Biochemist: The target is a fungal glycolipid transfer protein domain-containing protein: MTRANSLEHLSRTIAIMPDFFDNLRRSYVDVSIDESGINTAEFLEASEGLVSMFDLIGSAAFSVVQKDMTGNVKKIRDRQLAHPSTSMTLESLVENEVKEKNRTATQGLLWLTRGLSFTAAALRRNVDNSAEELSTSFTKAYESTLRKHHSMLVRPVFSLAMKACPYRKDFYEKLGSDQAKVQQQLQQWLGALEKIVASLNVFYEKTQYGKGL

The starting binder is a nanobody, with residues numbered sequentially along each chain: QVQLVESGGGSVQAGGSLRLSCAASGKISSFEFVGWFRQAPGKEREGVAALYISLGLTYYADSVKGRFTVSLDNAKNTVYLQMNSLKPEDTALYYCAASRTVVNSGLTTKNIEYWGQGTQVTVSA

Structure prediction before any mutation:
Amino acid sequence: MTRANSLEHLSRTIAIMPDFFDNLRRSYVDVSIDESGINTAEFLEASEGLVSMFDLIGSAAFSVVQKDMTGNVKKIRDRQLAHPSTSMTLESLVENEVKEKNRTATQGLLWLTRGLSFTAAALRRNVDNSAEELSTSFTKAYESTLRKHHSMLVRPVFSLAMKACPYRKDFYEKLGSDQAKVQQQLQQWLGALEKIVASLNVFYEKTQYGKGL
Amino acid sequence: QVQLVESGGGSVQAGGSLRLSCAASGKISSFEFVGWFRQAPGKEREGVAALYISLGLTYYADSVKGRFTVSLDNAKNTVYLQMNSLKPEDTALYYCAASRTVVNSGLTTKNIEYWGQGTQVTVSA
Repeated sequence: MTRANSLEHLSRTIAIMPDFFDNLRRSYVDVSIDESGINTAEFLEASEGLVSMFDLIGSAAFSVVQKDMTGNVKKIRDRQLAHPSTSMTLESLVENEVKEKNRTATQGLLWLTRGLSFTAAALRRNVDNSAEELSTSFTKAYESTLRKHHSMLVRPVFSLAMKACPYRKDFYEKLGSDQAKVQQQLQQWLGALEKIVASLNVFYEKTQYGKGL
Repeated sequence: QVQLVESGGGSVQAGGSLRLSCAASGKISSFEFVGWFRQAPGKEREGVAALYISLGLTYYADSVKGRFTVSLDNAKNTVYLQMNSLKPEDTALYYCAASRTVVNSGLTTKNIEYWGQGTQVTVSA
């Protein structure tokens, strides 16, 4: 009788195949936001998950983008670990850092936010336009988000990275075998990411703490 | 610490050629970025040509495409800028620059790790 229940449970477990979003330590959906701001530890954990998505692209040029984002996460985390009681939210972390005439984590969060905005715009474009290849989606997103912040020295690196995008089909297959499930998960995750990025963009615009960084 | 020393500047008539050299005291192959900037009087420093060493990528400003060539000699630890078909508009102080990484905030004049002292290029009409 208990053996029959174990086989039934195992059979149901086998039918559910974990995908990229199932294996995330933290989804952007699960990042806490309240009136004081965006939870720092949860945001950083979710952002590490996004950086790991670039591994699915597997291009040397995109590894430069990954290293850039990972470095920005580290800048923020180092500040959080050094000043835990004043770094519970990203907004608090920045407010307190700027009072100390220090901009390391503030710069890190600014540039991480810009990279996340670019990625979100590219993925939103690709999700909304099912015939579009990732190279086009990332190229158009770059033109509308990140390019204006880059010098002519950085632009060729991103141009190379966007040429190295996998085919749309291959990328989505790497996310998971159940495409309907992957699309539902991506929509929820992307929607949460877009809200966080929008909030951070408003924060930097309103406060001007990112000026000159 | 790495030192960068430029040489090869001088005066030339329009249409002429010059070859700039940038000798590095450290191992240049350890950098992601090596390149050339220039600054004309009263203007901001601008990027001219670059090598992204591990990516095998070169960059040229539109104003110099087809006329300038950046190259690297690992054995001599030296970066070159071959400048052909020079124009008076190319008159500037030319700087060699290098960074170990394409840094988090992008490559700007504020975040490049190493700069040379500069070498003057003057192109007369």

Structural biologist: All the structures and binding effects here are predicted by computation, not measured.

Biochemist: What happens when the binder's Tyr52 goes to Phe and Leu107 to Val?

Structural biologist: The mutant ranks worse than the start, which remains the baseline. In CDR2, Tyr52 hydrogen-bonds to the backbone of target Leu153 and rests against Leu153 and Val157. Phe, lacking the hydroxyl, keeps only Val157. In CDR3, Val107 still touches target Val154 but loses the backbone hydrogen bond to Ser151. Either loss could matter.

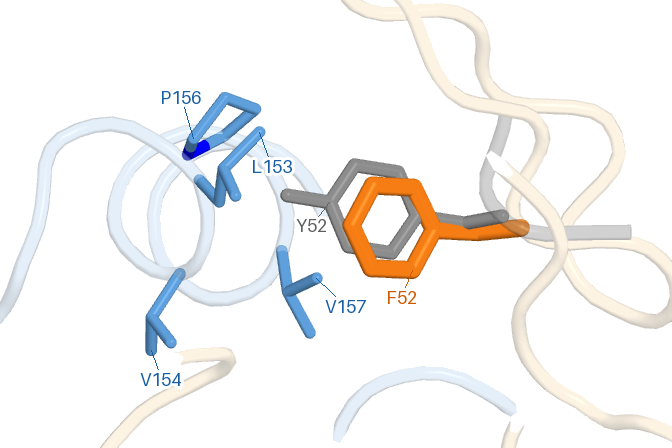
Tyr52 to Phe near target Leu153 and Val157, with the old side chain gray, the new one orange and target residues blue. Dashes in these pictures mark polar contacts in a single prediction; the description keeps to bonds found in a majority of the models.

Biochemist: And Leu57 to Pro with Asn104 to Arg?

Structural biologist: Predicted affinity falls. Leu57 in CDR2 covers the target's Pro156, Val157 and Leu160, whereas proline makes no lasting contact. Asn104 in CDR3 forms a backbone hydrogen bond to target Asp68, but Arg only grazes that residue, despite their opposite charges.

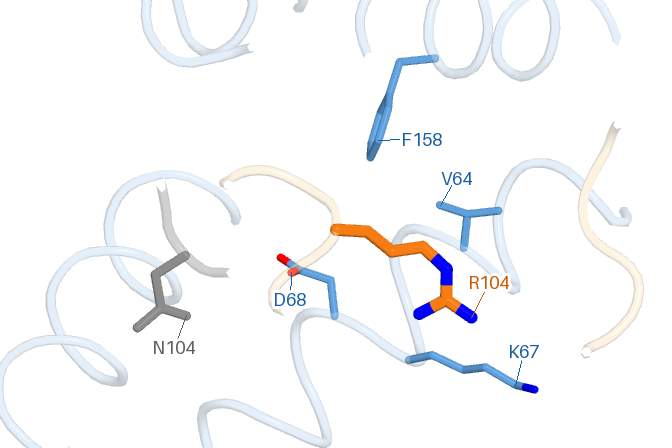
Asn104 to Arg near target Lys67 and Asp68, with the old binder overlaid on the new pose.

Biochemist: How about Phe33 to Pro and Tyr52 to Ile?

Structural biologist: The calculation disfavors the pair and cannot place the binder reliably. In the baseline, both Phe33 in CDR1 and Tyr52 meet target Leu153. Removing these rings may strip away its hydrophobic surroundings, and Ile cannot supply the tyrosine's hydrogen bond.

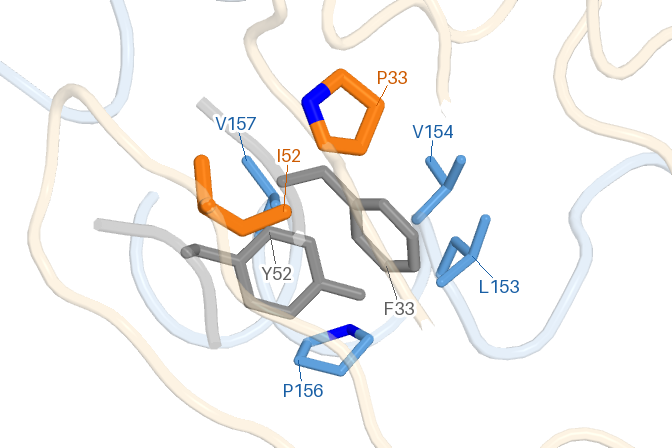
Tyr52 to Ile and Phe33 to Pro, with target Leu153, Val154, Pro156 and Val157.

Biochemist: Suppose Tyr52 goes to Leu and Asn104 to His.

Structural biologist: That ranks worse, with no trustworthy pose. Leu lacks the hydroxyl that reaches the target's Leu153 backbone, and His puts a ring where Asn sits against target Asp68. I can't separate their effects.

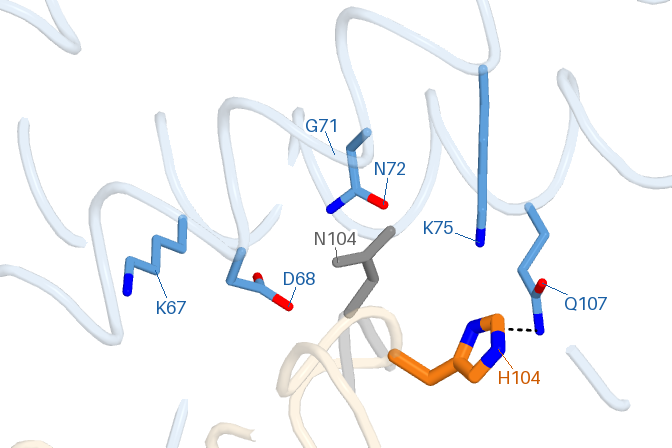
Asn104 to His near target Asp68, Asn72 and Gln107.

Biochemist: What about Tyr59 to Asp with Gly106 to Asp?

Structural biologist: Predicted affinity is lower, and the binding mode is uncertain. Tyr59 in CDR2 lies against target Met152, Leu153 and Pro156, while Gly106 in CDR3 just brushes Val154. Both replacements bring charge to a nonpolar surface, where shedding water is probably costly.

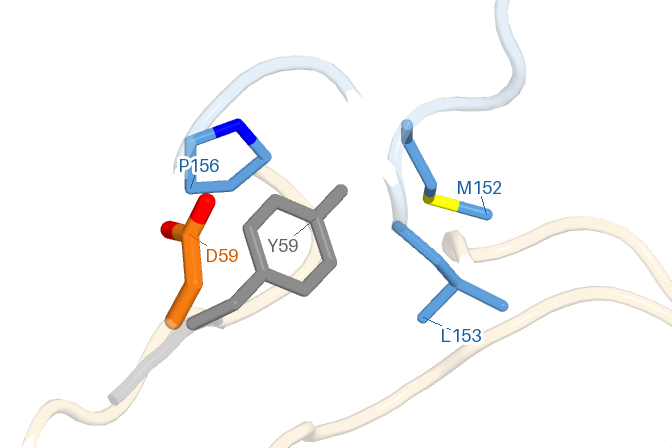
Tyr59 to Asp, overlaid on the earlier pose, beside target Met152, Leu153 and Pro156.

Biochemist: Then Tyr59 to Gln and Leu107 to Phe?

Structural biologist: The ranking is about the same, so the baseline stays. Gln59 keeps target Leu153 and Pro156 but lets go of Met152. Phe107 contacts target Leu153 and Val154, without the hydrogen bond to Ser151. Meanwhile the binder's Phe33 and framework Phe37 leave Leu153, so gains and losses may cancel.

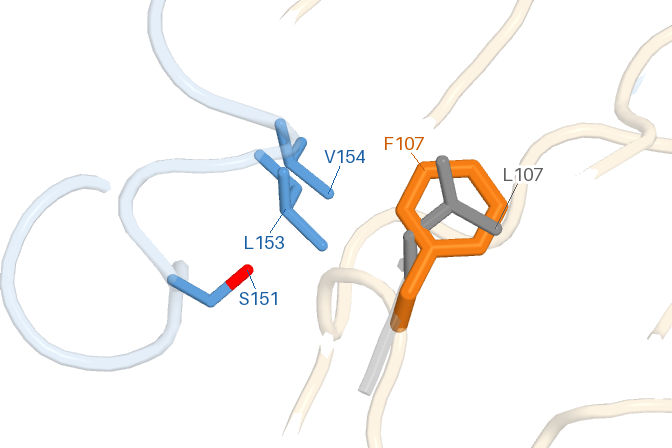
Leu107 to Phe with target Ser151, Leu153 and Val154.

Biochemist: What does Ser105 to Arg do by itself?

Structural biologist: Predicted affinity rises sharply, and this becomes the baseline. Ser105 in CDR3 touches only target Trp111, while Arg reaches Gln107 too. Its long chain and flat, charged tip are well suited to lying along an aromatic ring. The neighboring Asn104 also gains contact with target Trp111 and a hydrogen bond to His150, suggesting that the loop seats better.

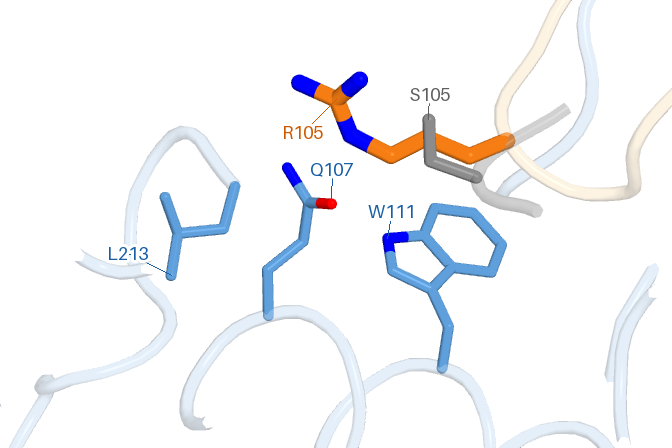
Ser105 to Arg near target Gln107, Trp111 and Leu213.

Biochemist: With Arg105 in place, what about Glu32 to Asp and Leu107 to Phe?

Structural biologist: The mutant ranks far worse and has no dependable pose. In the baseline, Glu32 in CDR1 forms a salt bridge with target Lys67, and Leu107 nestles against Leu153 and Val154. Asp may be too short for the bridge. Phe107 was tolerated earlier, but with different accompanying residues, so it could still share the blame.

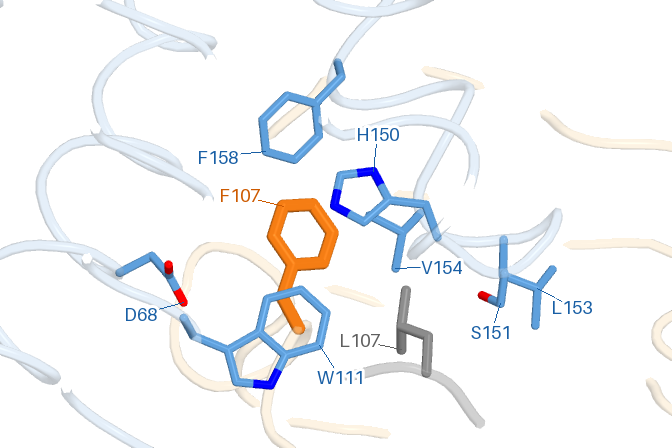
Leu107 to Phe, overlaid on the earlier pose, near target Ser151, Leu153 and Val154.

Biochemist: And Phe33 to Trp alone?

Structural biologist: It is strongly disfavored by the calculation. Trp still meets target Leu153, as Phe does, but the binder's Asn104 loses its contact with Trp111 and its hydrogen bond to His150. The larger ring may disturb how CDR3 sits, although the contacts don't show how.

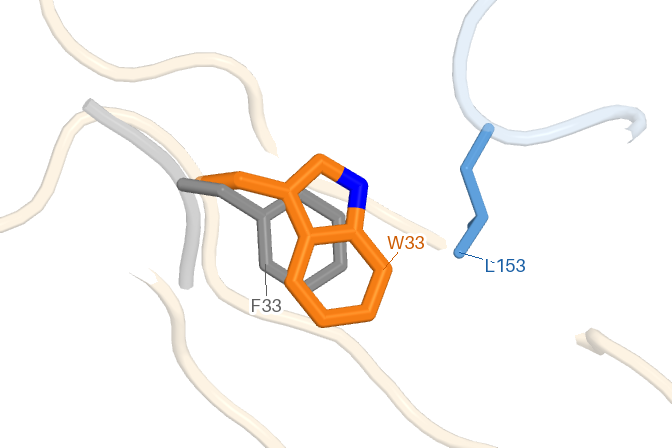
Phe33 to Trp beside target Leu153.

Biochemist: How does Phe33 to Tyr fare with Leu107 to Val?

Structural biologist: Predicted affinity is much lower, and the binder shifts on the target. Tyr33 keeps target Leu153, but Val107 gives up Leu153 and Val154 and merely skims Gln107. The binder's Phe37 also slides from target Leu153 to Met152. The added hydroxyl, the shorter side chain or both could be responsible.

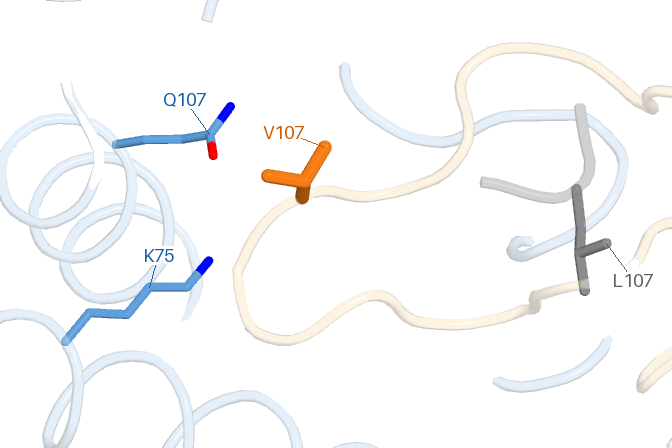
Leu107 to Val near target Lys75 and Gln107, with the old binder overlaid on the new pose.

Biochemist: What of Leu55 to Gly and Val102 to Thr?

Structural biologist: They rank far worse, leaving the pose unresolved. Leu55 in CDR2 spans target Ala61, Val157 and Leu160, and Val102 in CDR3 rests on Val64. Gly removes a side chain and Thr swaps a methyl for a hydroxyl, so both probably weaken the hydrophobic fit.

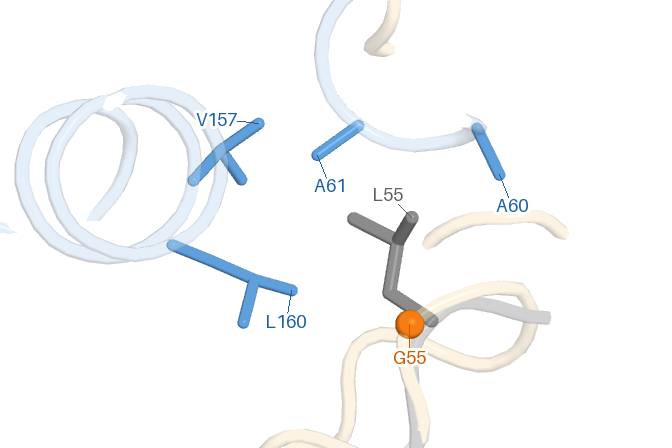
Leu55 to Gly, overlaid on the earlier pose, among target Ala60, Ala61, Val157 and Leu160.

Biochemist: Now take Thr58 to Ser with Arg105 to Met.

Structural biologist: The calculation favors this mutant, and both replacements enter the baseline. Met105 keeps target Gln107 and Trp111, so those contacts don't require a charge. In CDR2, Thr58 has no persistent contact and Ser only brushes target Pro156, but the binder's Tyr52 and Tyr59 now settle against that proline. Glu32 loses its salt bridge to target Lys67. Neither replacement can take sole credit.

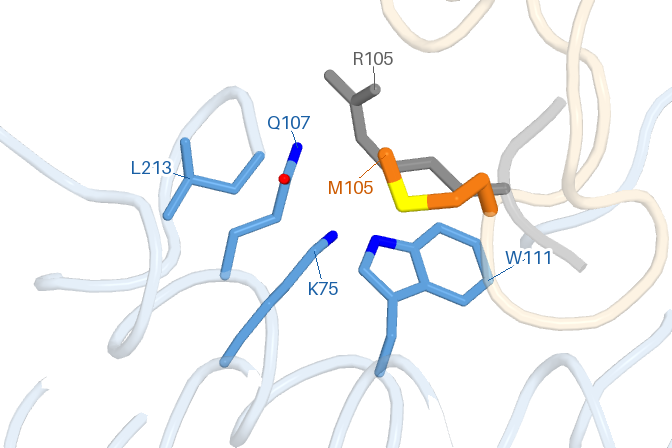
Arg105 to Met near target Gln107, Trp111 and Leu213.

Biochemist: What follows from Asn104 to Ser and Met105 to Asp?

Structural biologist: Predicted affinity is essentially unchanged, so neither is kept. Ser104 preserves Asn's contact and backbone hydrogen bond with target Asp68. The short Asp105 loses target Gln107 and hardly reaches Trp111. Ser might offset that loss, but the contacts don't explain the tie.

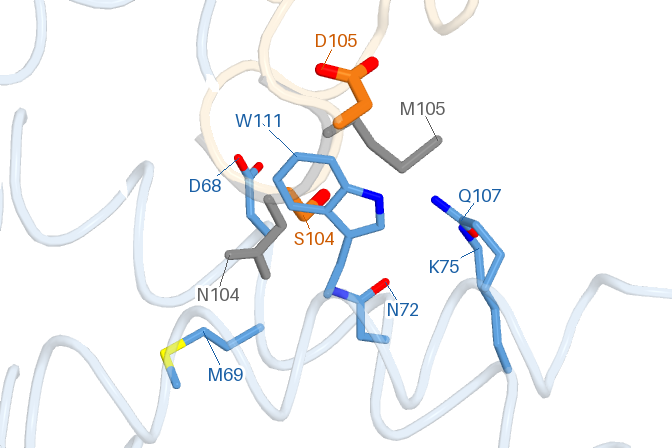
Asn104 to Ser and Met105 to Asp near target Asp68, Gln107 and Trp111.

Biochemist: And Val103 to Thr together with Asn104 to Ser?

Structural biologist: This ranks better and becomes the baseline. In CDR3, Val103 touches target Val65 and makes backbone hydrogen bonds to Asp68 and His150, while Thr only grazes Asp68 and Val154. Ser104, however, keeps its backbone bond to Asp68, adds hydrogen bonds to Asp68 and His150, and tucks against Trp111 and His150. The binder's Glu32 also regains its salt bridge. A small hydroxyl side chain seems to suit this polar spot, though Thr103 may help position it.

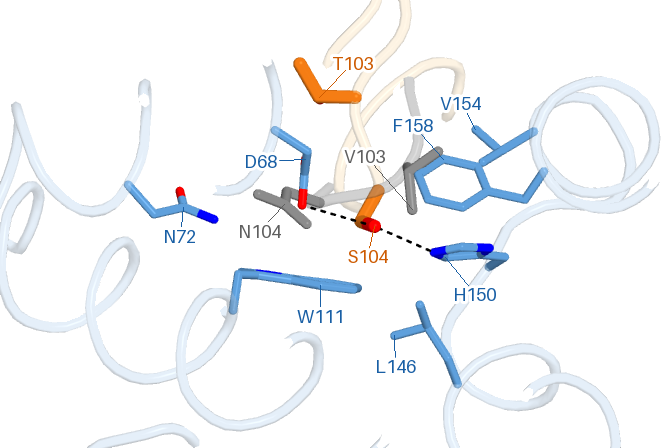
Asn104 to Ser and Val103 to Thr near target Asp68, Trp111, His150 and Val154.

Biochemist: What about Leu57 to Glu and Thr103 to Ser?

Structural biologist: Predicted affinity falls steeply. Leu57 covers target Pro156 and Leu160, whereas Glu scarcely reaches Leu160. Ser103 gains a hydrogen bond to target Asp68, but the pose moves, and the binder's Phe33, Phe37 and Tyr52 all lose their packing against Leu153. Charge on the hydrophobic patch is a plausible cause, though it isn't tested alone.

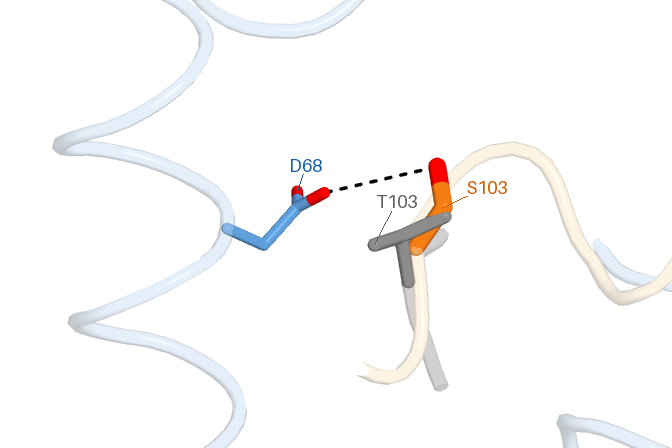
Thr103 to Ser beside target Asp68.

Biochemist: How do Ala50 to Leu and Tyr59 to Phe come out?

Structural biologist: They are heavily disfavored by the calculation. Ala50 in CDR2 is only just in reach of target Leu153, and Leu makes fuller contact. But the binder is displaced: Phe59 trades target Met152 and Leu153 for Pro156, Val157 and Leu160, while Leu55 loses Val157 and Leu160. Extra bulk near Leu153 may force the shift, or the missing hydroxyl may contribute.

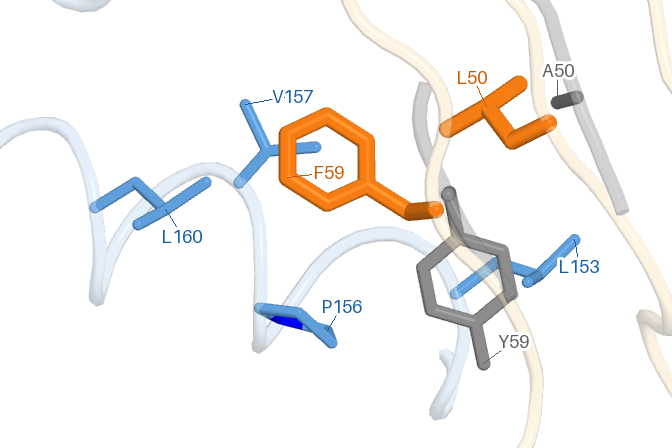
Tyr59 to Phe and Ala50 to Leu near target Leu153, Pro156, Val157 and Leu160, with the old binder overlaid on the new pose.

Biochemist: And Met105 to Arg on its own?

Structural biologist: Predicted affinity is higher, and Arg is kept. Both residues lie against target Gln107 and Trp111, so the contacts don't explain the difference, though attraction between the cation and the aromatic ring might. The earlier gain with Met may therefore have come from Ser58, or the preference may depend on the neighbors at 103 and 104.

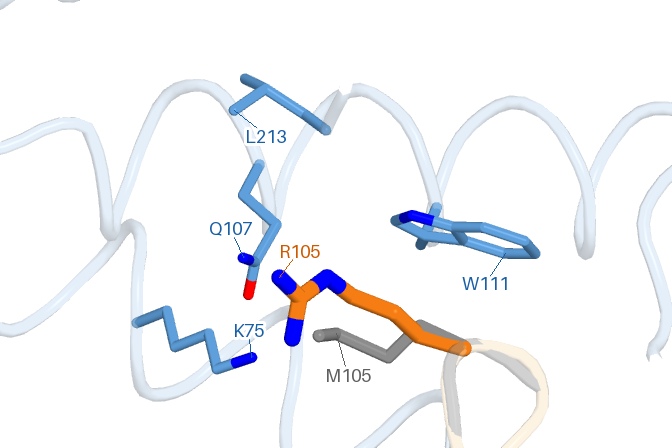
Met105 to Arg near target Gln107, Trp111 and Leu213.

Biochemist: Which design is best overall?

Structural biologist: That last mutant, which ranks far better than the start and has a confidently predicted interface. It carries Thr58 to Ser, Val103 to Thr, Asn104 to Ser and Ser105 to Arg: QVQLVESGGGSVQAGGSLRLSCAASGKISSFEFVGWFRQAPGKEREGVAALYISLGLSYYADSVKGRFTVSLDNAKNTVYLQMNSLKPEDTALYYCAASRTVTSRGLTTKNIEYWGQGTQVTVSA

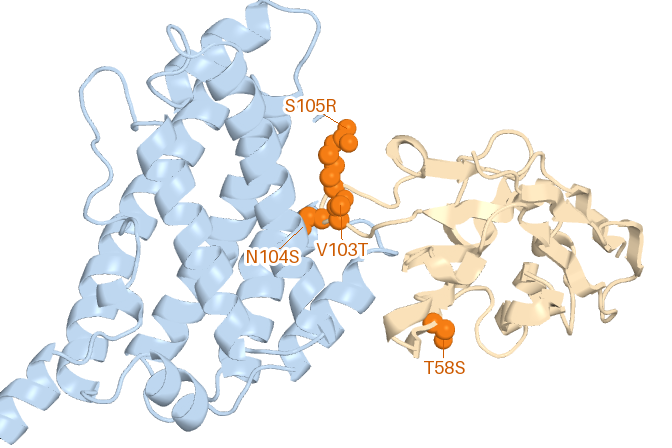
The final complex, with the target pale blue, the binder pale orange and side chains that differ from the start as orange spheres.

Biochemist: So what does this target want from a binder?

Structural biologist: The predictions favor a close hydrophobic fit around target Leu153, supplied by the binder's Phe33, Phe37, Tyr52, Tyr59 and Leu107, with Tyr52 also hydrogen-bonding to the backbone there. Binder Leu55, Leu57 and Val102 extend that nonpolar cover over target Pro156, Val157 and Leu160.

Alongside, they favor binder Glu32 opposite target Lys67, and a small hydrogen-bonding Ser104, paired with Thr103, at target Asp68 and His150. The clearest single gains come from Arg105 against target Gln107 and Trp111.

They disfavor Trp at binder position 33. With less certainty, because these replacements come in pairs, they also argue against losing the Tyr52 hydroxyl, shortening Glu32, Leu55 or Leu107, putting proline at 33 or 57, adding bulk at 50 or 104, and bringing acidic side chains onto the hydrophobic patch.